User: The target is a bacterial glutaredoxin: MQKVVIYTKPDCPYCADAKELFTKKGVQFEEIQVDKNPEKLQEMVKLSNRRSVPQIFINNKSIGGFEELSKLATSGELDTLLKTE
The starting nanobody, numbered sequentially along its chain, is: EVQLVESGGGLVQPGGSLRLSCAASGFTFSLYIMSWVRQAPGKGLEWIGRIGVLGFTHYNPSLQSLVTISRDNSKNTLYLQMNSLRAEDTATYYCARDSEESDGALAYWGQGTTVTVSS

Predicted starting complex, target first:
Amino acid sequence: MQKVVIYTKPDCPYCADAKELFTKKGVQFEEIQVDKNPEKLQEMVKLSNRRSVPQIFINNKSIGGFEELSKLATSGELDTLLKTE
Amino acid sequence: EVQLVESGGGLVQPGGSLRLSCAASGFTFSLYIMSWVRQAPGKGLEWIGRIGVLGFTHYNPSLQSLVTISRDNSKNTLYLQMNSLRAEDTATYYCARDSEESDGALAYWGQGTTVTVSS
Repeated sequence: MQKVVIYTKPDCPYCADAKELFTKKGVQFEEIQVDKNPEKLQEMVKLSNRRSVPQIFINNKSIGGFEELSKLATSGELDTLLKTE
Repeated sequence: EVQLVESGGGLVQPGGSLRLSCAASGFTFSLYIMSWVRQAPGKGLEWIGRIGVLGFTHYNPSLQSLVTISRDNSKNTLYLQMNSLRAEDTATYYCARDSEESDGALAYWGQGTTVTVSS
């Protein structure tokens, strides 16, 4: 039920840090690379209303990009989201 | 307006150590990945490494044993610690704000601080 999905591109430092964050928290995630997959890019845009990577979803809810993710991580709210939803 | 100002450069003897600073203003420093790059006289740019928003570091493998990148978000300052300096480390050193785009494109650069390693 607690499902993390990250839309990424290769050679994206913010994408790498987002994945490293979840890895260090012991949280499994699905990575969807959009650089060679126009259907996945369209899916990301439809679901997030943004074209930039990374885009993070937790339990099918858009968290936003790295800026939003990092704010949740530093405030402690990310741990709460990962445990309660 | 984004400004990045490097300092701490100068003359140092081979085997010495030096810490460079980069003062950032005009943006929310704590929300950005920051990089160090250098350019030796007559040479191209060489990426040194980066430090992420959450403190994760990545280094050019050829320099990894010689450098340490850190940041102090309360002072809006990026640091580069260099040890065991050699003549080939003579260069102008730049801090840069890393781009959100792929390929490590660096959108904003400082004016640089010059390090000369010479006896």

Expert: All structures and changes in binding described here come from computation, not from measurement.

User: What happens with histidine in place of the binder's Arg50 and alanine in place of Gly52?

Expert: This candidate is predicted to bind more weakly than the start. In CDR2, Arg50 rests against the target's Pro13, and Gly52 grazes its Asp17. The altered binder has no reliable placement, so its contacts are unknown and neither substitution can be singled out.

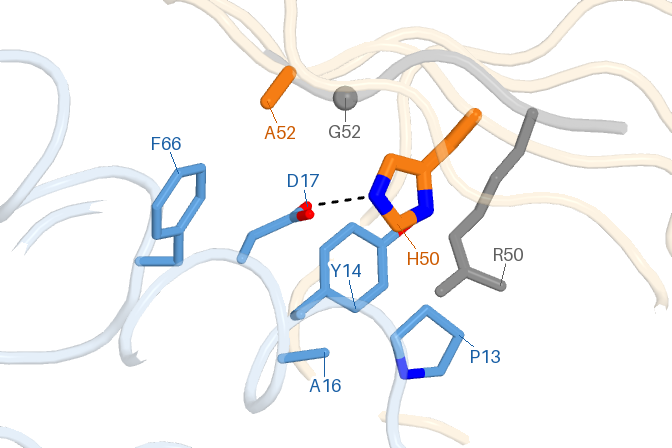
Histidine at 50 and alanine at 52 near Pro13 and Asp17, with old side chains gray, new ones orange and target residues blue. These views use one predicted model apiece and draw its polar contacts as dashes; only those that persist from model to model count as bonds in the text.

User: What about asparagine in place of Leu31?

Expert: Predicted binding is tighter, making this the running best. The CDR1 leucine lies against the target's Glu67, whereas asparagine only brushes Glu67 and Tyr14. The binder's Gly104 also gains a backbone hydrogen bond with target Asp11. A polar residue may suit this charged neighborhood better.

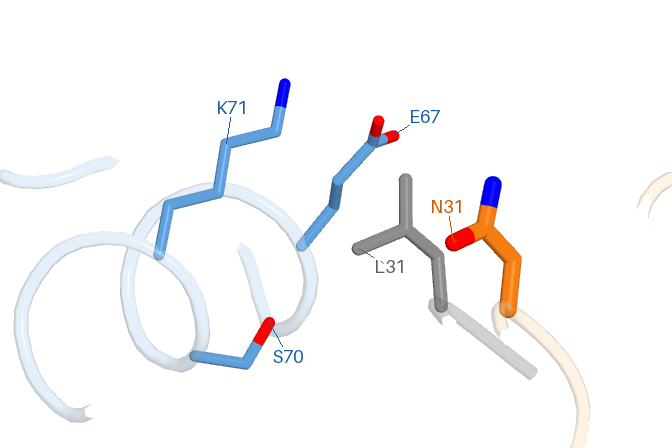
Asparagine in place of Leu31, near target Glu67, Ser70 and Lys71.

User: And isoleucine in place of Asn31, with lysine in place of His58?

Expert: The pair is predicted to bind more weakly. It removes the histidine that hydrogen-bonds to the target's Glu20 and makes position 31 greasy again. Either could matter, but the modelled complex is too uncertain to tell.

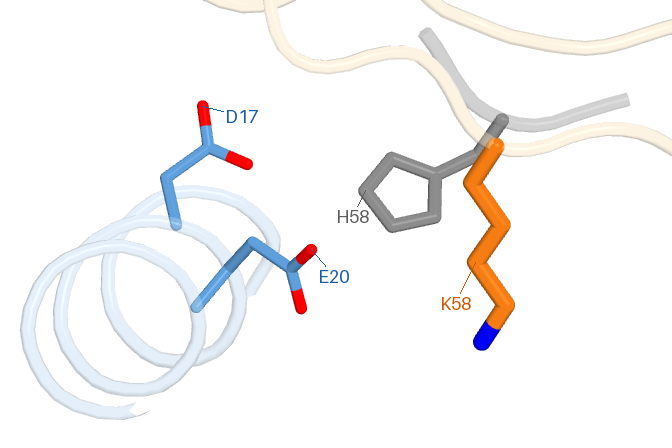
Lysine in place of His58, near target Asp17 and Glu20.

User: How does aspartate in place of Ser99 fare?

Expert: It is predicted to bind more tightly and is carried forward. Both residues only skim the target's Tyr14, so the benefit may come from repositioning CDR3. The binder's Asp98 gains a backbone hydrogen bond to Tyr14, Glu100 settles against that ring, and Asp103 forms a salt bridge with target Lys9, while the Gly104 bond disappears.

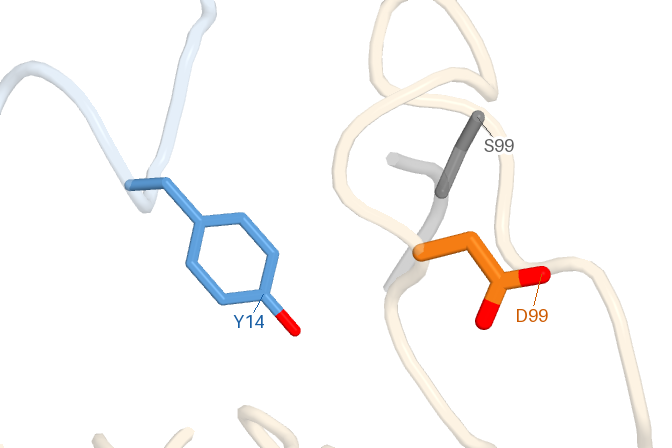
Aspartate in place of Ser99, beside target Tyr14.

User: What does aspartate in place of Ala107 do?

Expert: Predicted binding is essentially unchanged, so alanine stays. Neither residue keeps contact with the target. The binder's Asp98 now meets target Pro13, and Glu101 hydrogen-bonds to target Ser52, without evident benefit.

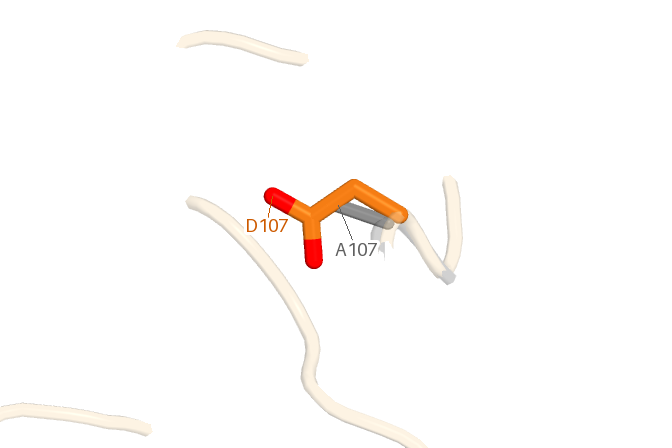
Aspartate in place of Ala107, with no target residue nearby.

User: What about leucine in place of both Thr57 and Asp98?

Expert: This candidate is predicted to bind more tightly and becomes the running best. Leu98 keeps the backbone hydrogen bond to the target's Tyr14 and adds packing against Pro13, while the binder's Glu100 reaches target Phe66. Position 57 makes no lasting contact either way. Covering the nonpolar proline ring plausibly helps, though the two substitutions are not separated.

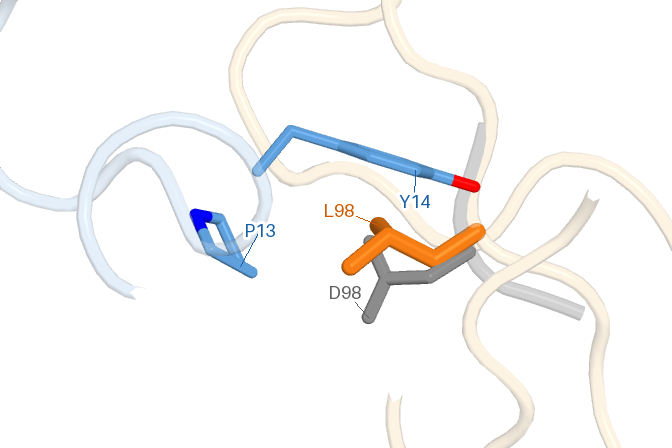
Leucine in place of Asp98, beside target Pro13 and Tyr14.

User: And valine in place of Ile33, with asparagine in place of Phe56?

Expert: Much weaker binding is predicted. Valine preserves isoleucine's contacts with the target's Pro13 and Tyr14. Phe56, however, lies across Asp17, Glu20, Leu21 and Lys24 on a target helix, and asparagine offers only hydrogen bonds to the two acids. Despite new hydrogen bonds elsewhere, the binder's Leu54 loses target Phe66 and His58 loses Glu20. The missing ring is the likelier cause.

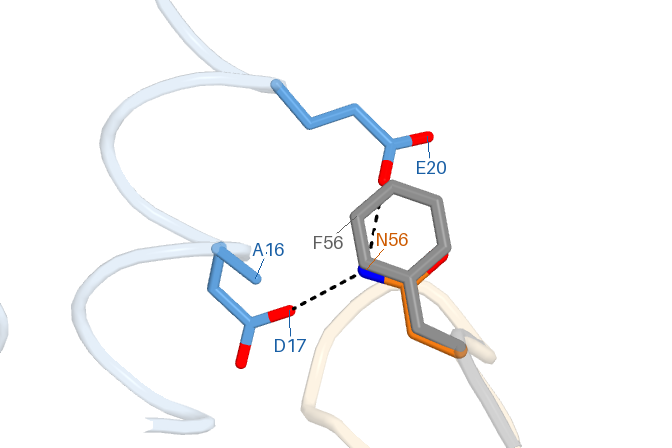
Asparagine in place of Phe56 near target Ala16, Asp17 and Glu20, with the old binder laid onto the new pose.

User: What comes of threonine in place of Ser102 and methionine in place of Leu106?

Expert: Together they are predicted to bind more tightly, and both are kept. Neither position holds a contact with the target before or after. Yet the binder's Glu100 gains a hydrogen bond to the backbone of target Glu67, and Asp103 gains one to the backbone of target Val53 while pressing against Lys9. One or both substitutions may help shape CDR3.

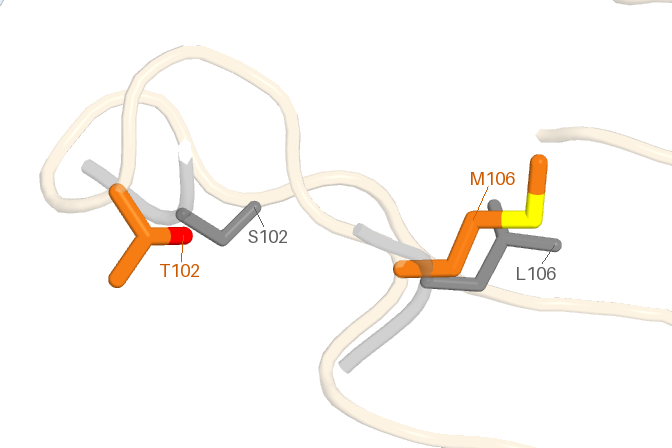
Threonine at 102 and methionine at 106, with no target residue nearby.

User: What about arginine in place of both Gly52 and Leu98?

Expert: The candidate is predicted to bind far more weakly, with no dependable bound arrangement. Gly52 sits close to the target's Asp17, and Leu98 covers its Pro13. Two long, charged side chains may simply not fit there.

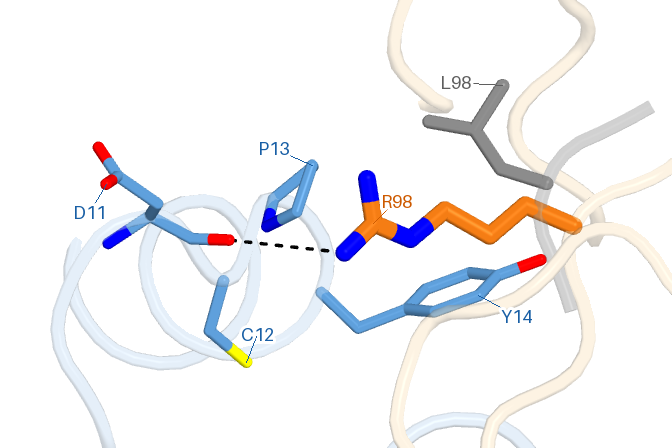
Arginine in place of Leu98, near target Asp11, Cys12, Pro13 and Tyr14.

User: And leucine in place of Phe56?

Expert: Predicted binding falls sharply. Leucine touches the target's Ala16 and Glu20 but misses Asp17, Leu21 and Lys24, and the neighboring Leu54 and His58 again lose their contacts with target Phe66 and Glu20. Being hydrophobic seems insufficient here: the helix appears to favor a broad, flat ring.

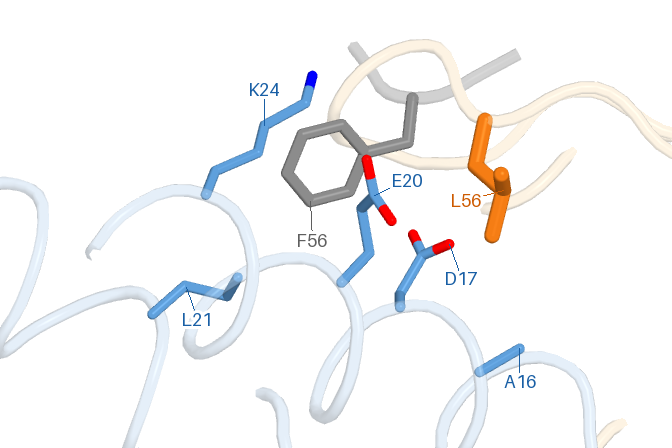
Leucine in place of Phe56, near target Ala16, Asp17, Glu20, Leu21 and Lys24.

User: How does threonine in place of Asp103 fare?

Expert: It is predicted to bind much more weakly. Aspartate pairs with the target's Lys9 and hydrogen-bonds to its Val53 backbone, whereas neutral threonine merely brushes Lys9 and Asp11. The binder's Glu100 also loses its hold on target Pro54, Phe66 and Glu67, suggesting that Asp103 steadies the loop.

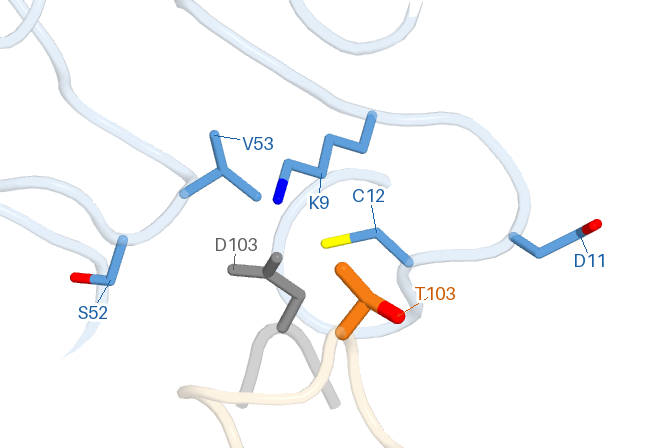
Threonine in place of Asp103, near target Lys9, Asp11 and Val53.

User: What about isoleucine in place of Gly52, with glutamate in place of Leu54?

Expert: Far weaker binding is expected, and no trustworthy structure emerges. Leu54 normally nestles against the target's Leu21, Phe66 and Ser70, a largely nonpolar patch where burying a charge would be costly. Crowding at position 52 could equally be responsible.

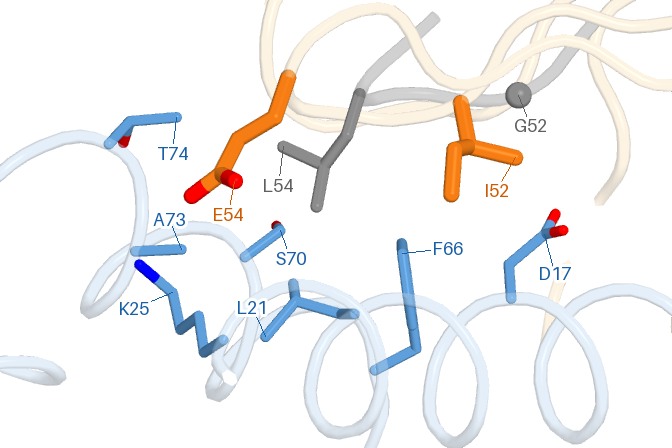
Glutamate at 54 and isoleucine at 52, near target Asp17, Leu21, Phe66 and Ser70.

User: And lysine in place of Asp103?

Expert: This candidate is predicted to bind far more weakly. The salt bridge and backbone bond vanish, lysine finds no stable partner, and Glu100 loses contacts with target Phe66 and Glu67. Repulsion from the target's Lys9 may contribute, but the threonine result suggests that losing the carboxylate is enough.

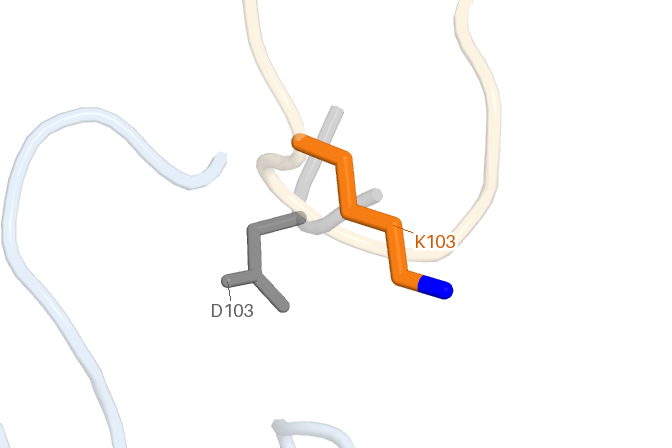
Lysine in place of Asp103, with the old binder laid onto the new pose and no target residue nearby.

User: What does lysine in place of Gly52 do?

Expert: It greatly weakens predicted binding. Although the target's Asp17 is close enough to offer an opposite charge, the binder cannot be placed with confidence. Every candidate with a side chain at 52 shares that problem, which suggests there is room only for glycine.

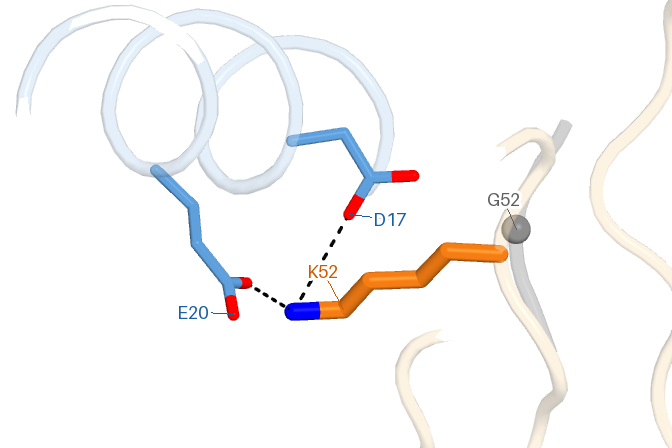
Lysine in place of Gly52, near target Asp17 and Glu20.

User: What about glycine in place of Phe56, with leucine in place of Glu100?

Expert: The pair is predicted to bind much more weakly. Glycine leaves only a glancing contact with the target's Glu20. Glu100 fits against target Tyr14, Pro54, Gly65 and Phe66 and hydrogen-bonds to the backbone of Phe66 and Glu67. Leucine retains some packing, but its side chain cannot make those bonds. Both losses probably count.

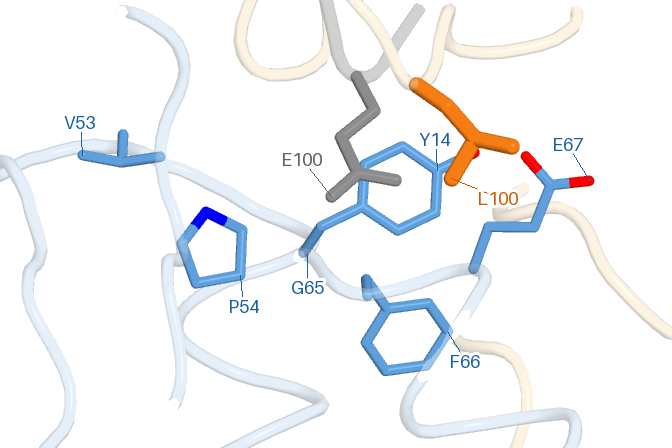
Leucine in place of Glu100, near target Tyr14, Phe66 and Glu67.

User: And arginine in place of Glu100?

Expert: Predicted binding is far weaker. Arginine stays against the target's Tyr14 and forms a salt bridge with Glu67, but both backbone bonds go, as does the bond from Asp103 to target Val53. The site seems to want an acceptor for its backbone amides, a role arginine cannot fill.

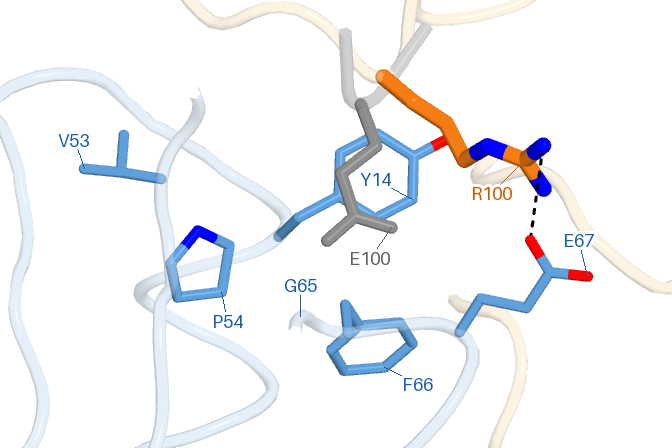
Arginine in place of Glu100, near target Tyr14, Gly65, Phe66 and Glu67.

User: How does threonine in place of Asp99 fare?

Expert: It is predicted to bind more weakly. Both residues just graze the target's Tyr14, so the contacts do not explain the difference. Since aspartate also outdoes serine, its charge or its influence on loop shape may matter.

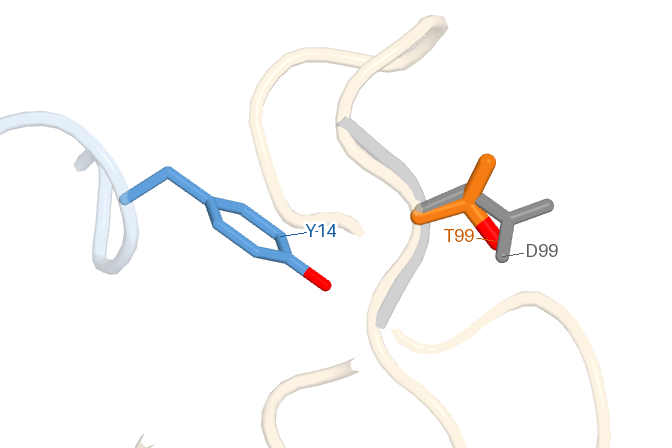
Threonine in place of Asp99, beside target Tyr14.

User: What about phenylalanine in place of Leu54, with tyrosine in place of Glu101?

Expert: Weaker binding is predicted. Phenylalanine keeps leucine's partners and adds the target's Ala73, while tyrosine, like the glutamate before it, makes only light contact. Meanwhile Phe56 slips off target Asp17, and Asp103 loses its packing against target Lys9 and its bond to target Val53. The added bulk may nudge these anchors out of place.

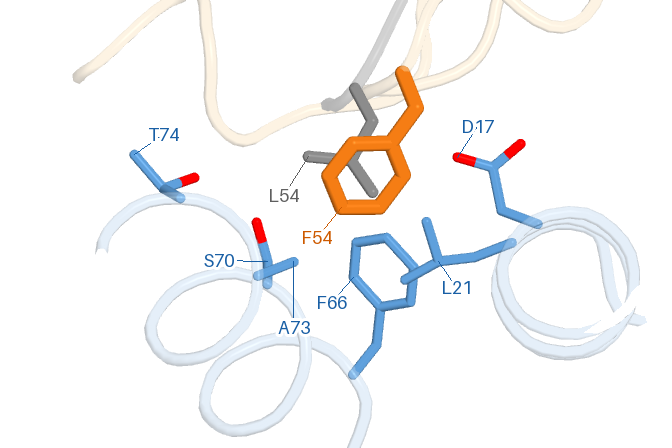
Phenylalanine in place of Leu54, near target Leu21, Phe66, Ser70 and Ala73.

User: And leucine in place of His58, with histidine in place of Glu100?

Expert: This candidate is predicted to bind far more weakly. Leu58 gives up the hydrogen bond to the target's Glu20. His100 touches target Tyr14 and Glu67 but lacks glutamate's backbone bonds. That echoes the other substitutions at 100, though the change at 58 may share the blame.

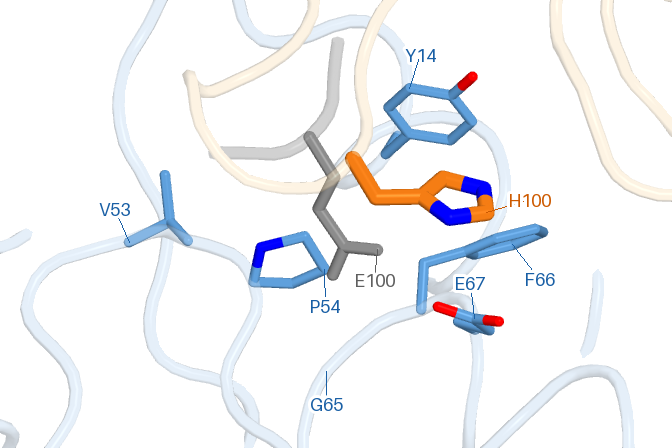
Histidine in place of Glu100, near target Tyr14, Phe66 and Glu67.

User: Which design is best overall, and what does this target want?

Expert: The best carries Asn31, Leu57, Leu98, Asp99, Thr102 and Met106, and is predicted to bind far more tightly than the start, with a confidently modelled interface: EVQLVESGGGLVQPGGSLRLSCAASGFTFSNYIMSWVRQAPGKGLEWIGRIGVLGFLHYNPSLQSLVTISRDNSKNTLYLQMNSLRAEDTATYYCARLDEETDGAMAYWGQGTTVTVSS

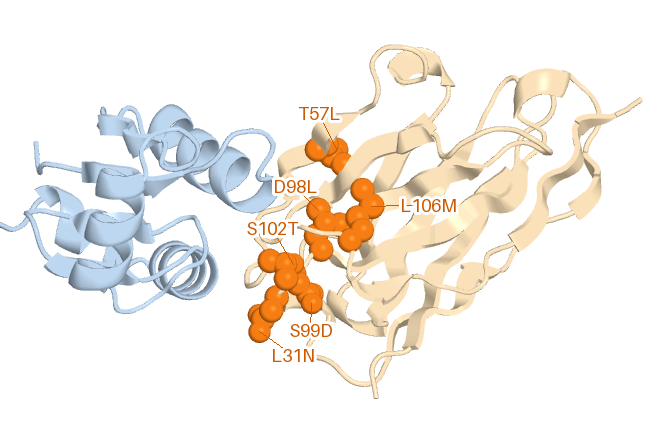
The final complex, with the target pale blue, the binder pale orange and side chains that differ from the start as orange spheres.

In CDR3, the predictions favor two acidic anchors: Glu100 for the backbone of the target's Phe66 and Glu67, and Asp103 for its Lys9 and the backbone of its Val53. In CDR2, they favor an aromatic Phe56 across the target helix, nonpolar Val53 and Leu54 against target Phe66, and a hydrogen-bonding His58 beside target Glu20. The binder's Ile33, Arg50 and Leu98 cover target Pro13, with Ile33 and Leu98 also making backbone hydrogen bonds to Tyr14. At the fringe, asparagine at 31 and aspartate at 99 are preferred despite making little contact.

The predictions argue against adding a side chain at 52, removing the ring at 56, or making 100 or 103 neutral or positive. Charge or extra bulk at 54 also looks unfavorable, though that evidence comes only from paired substitutions.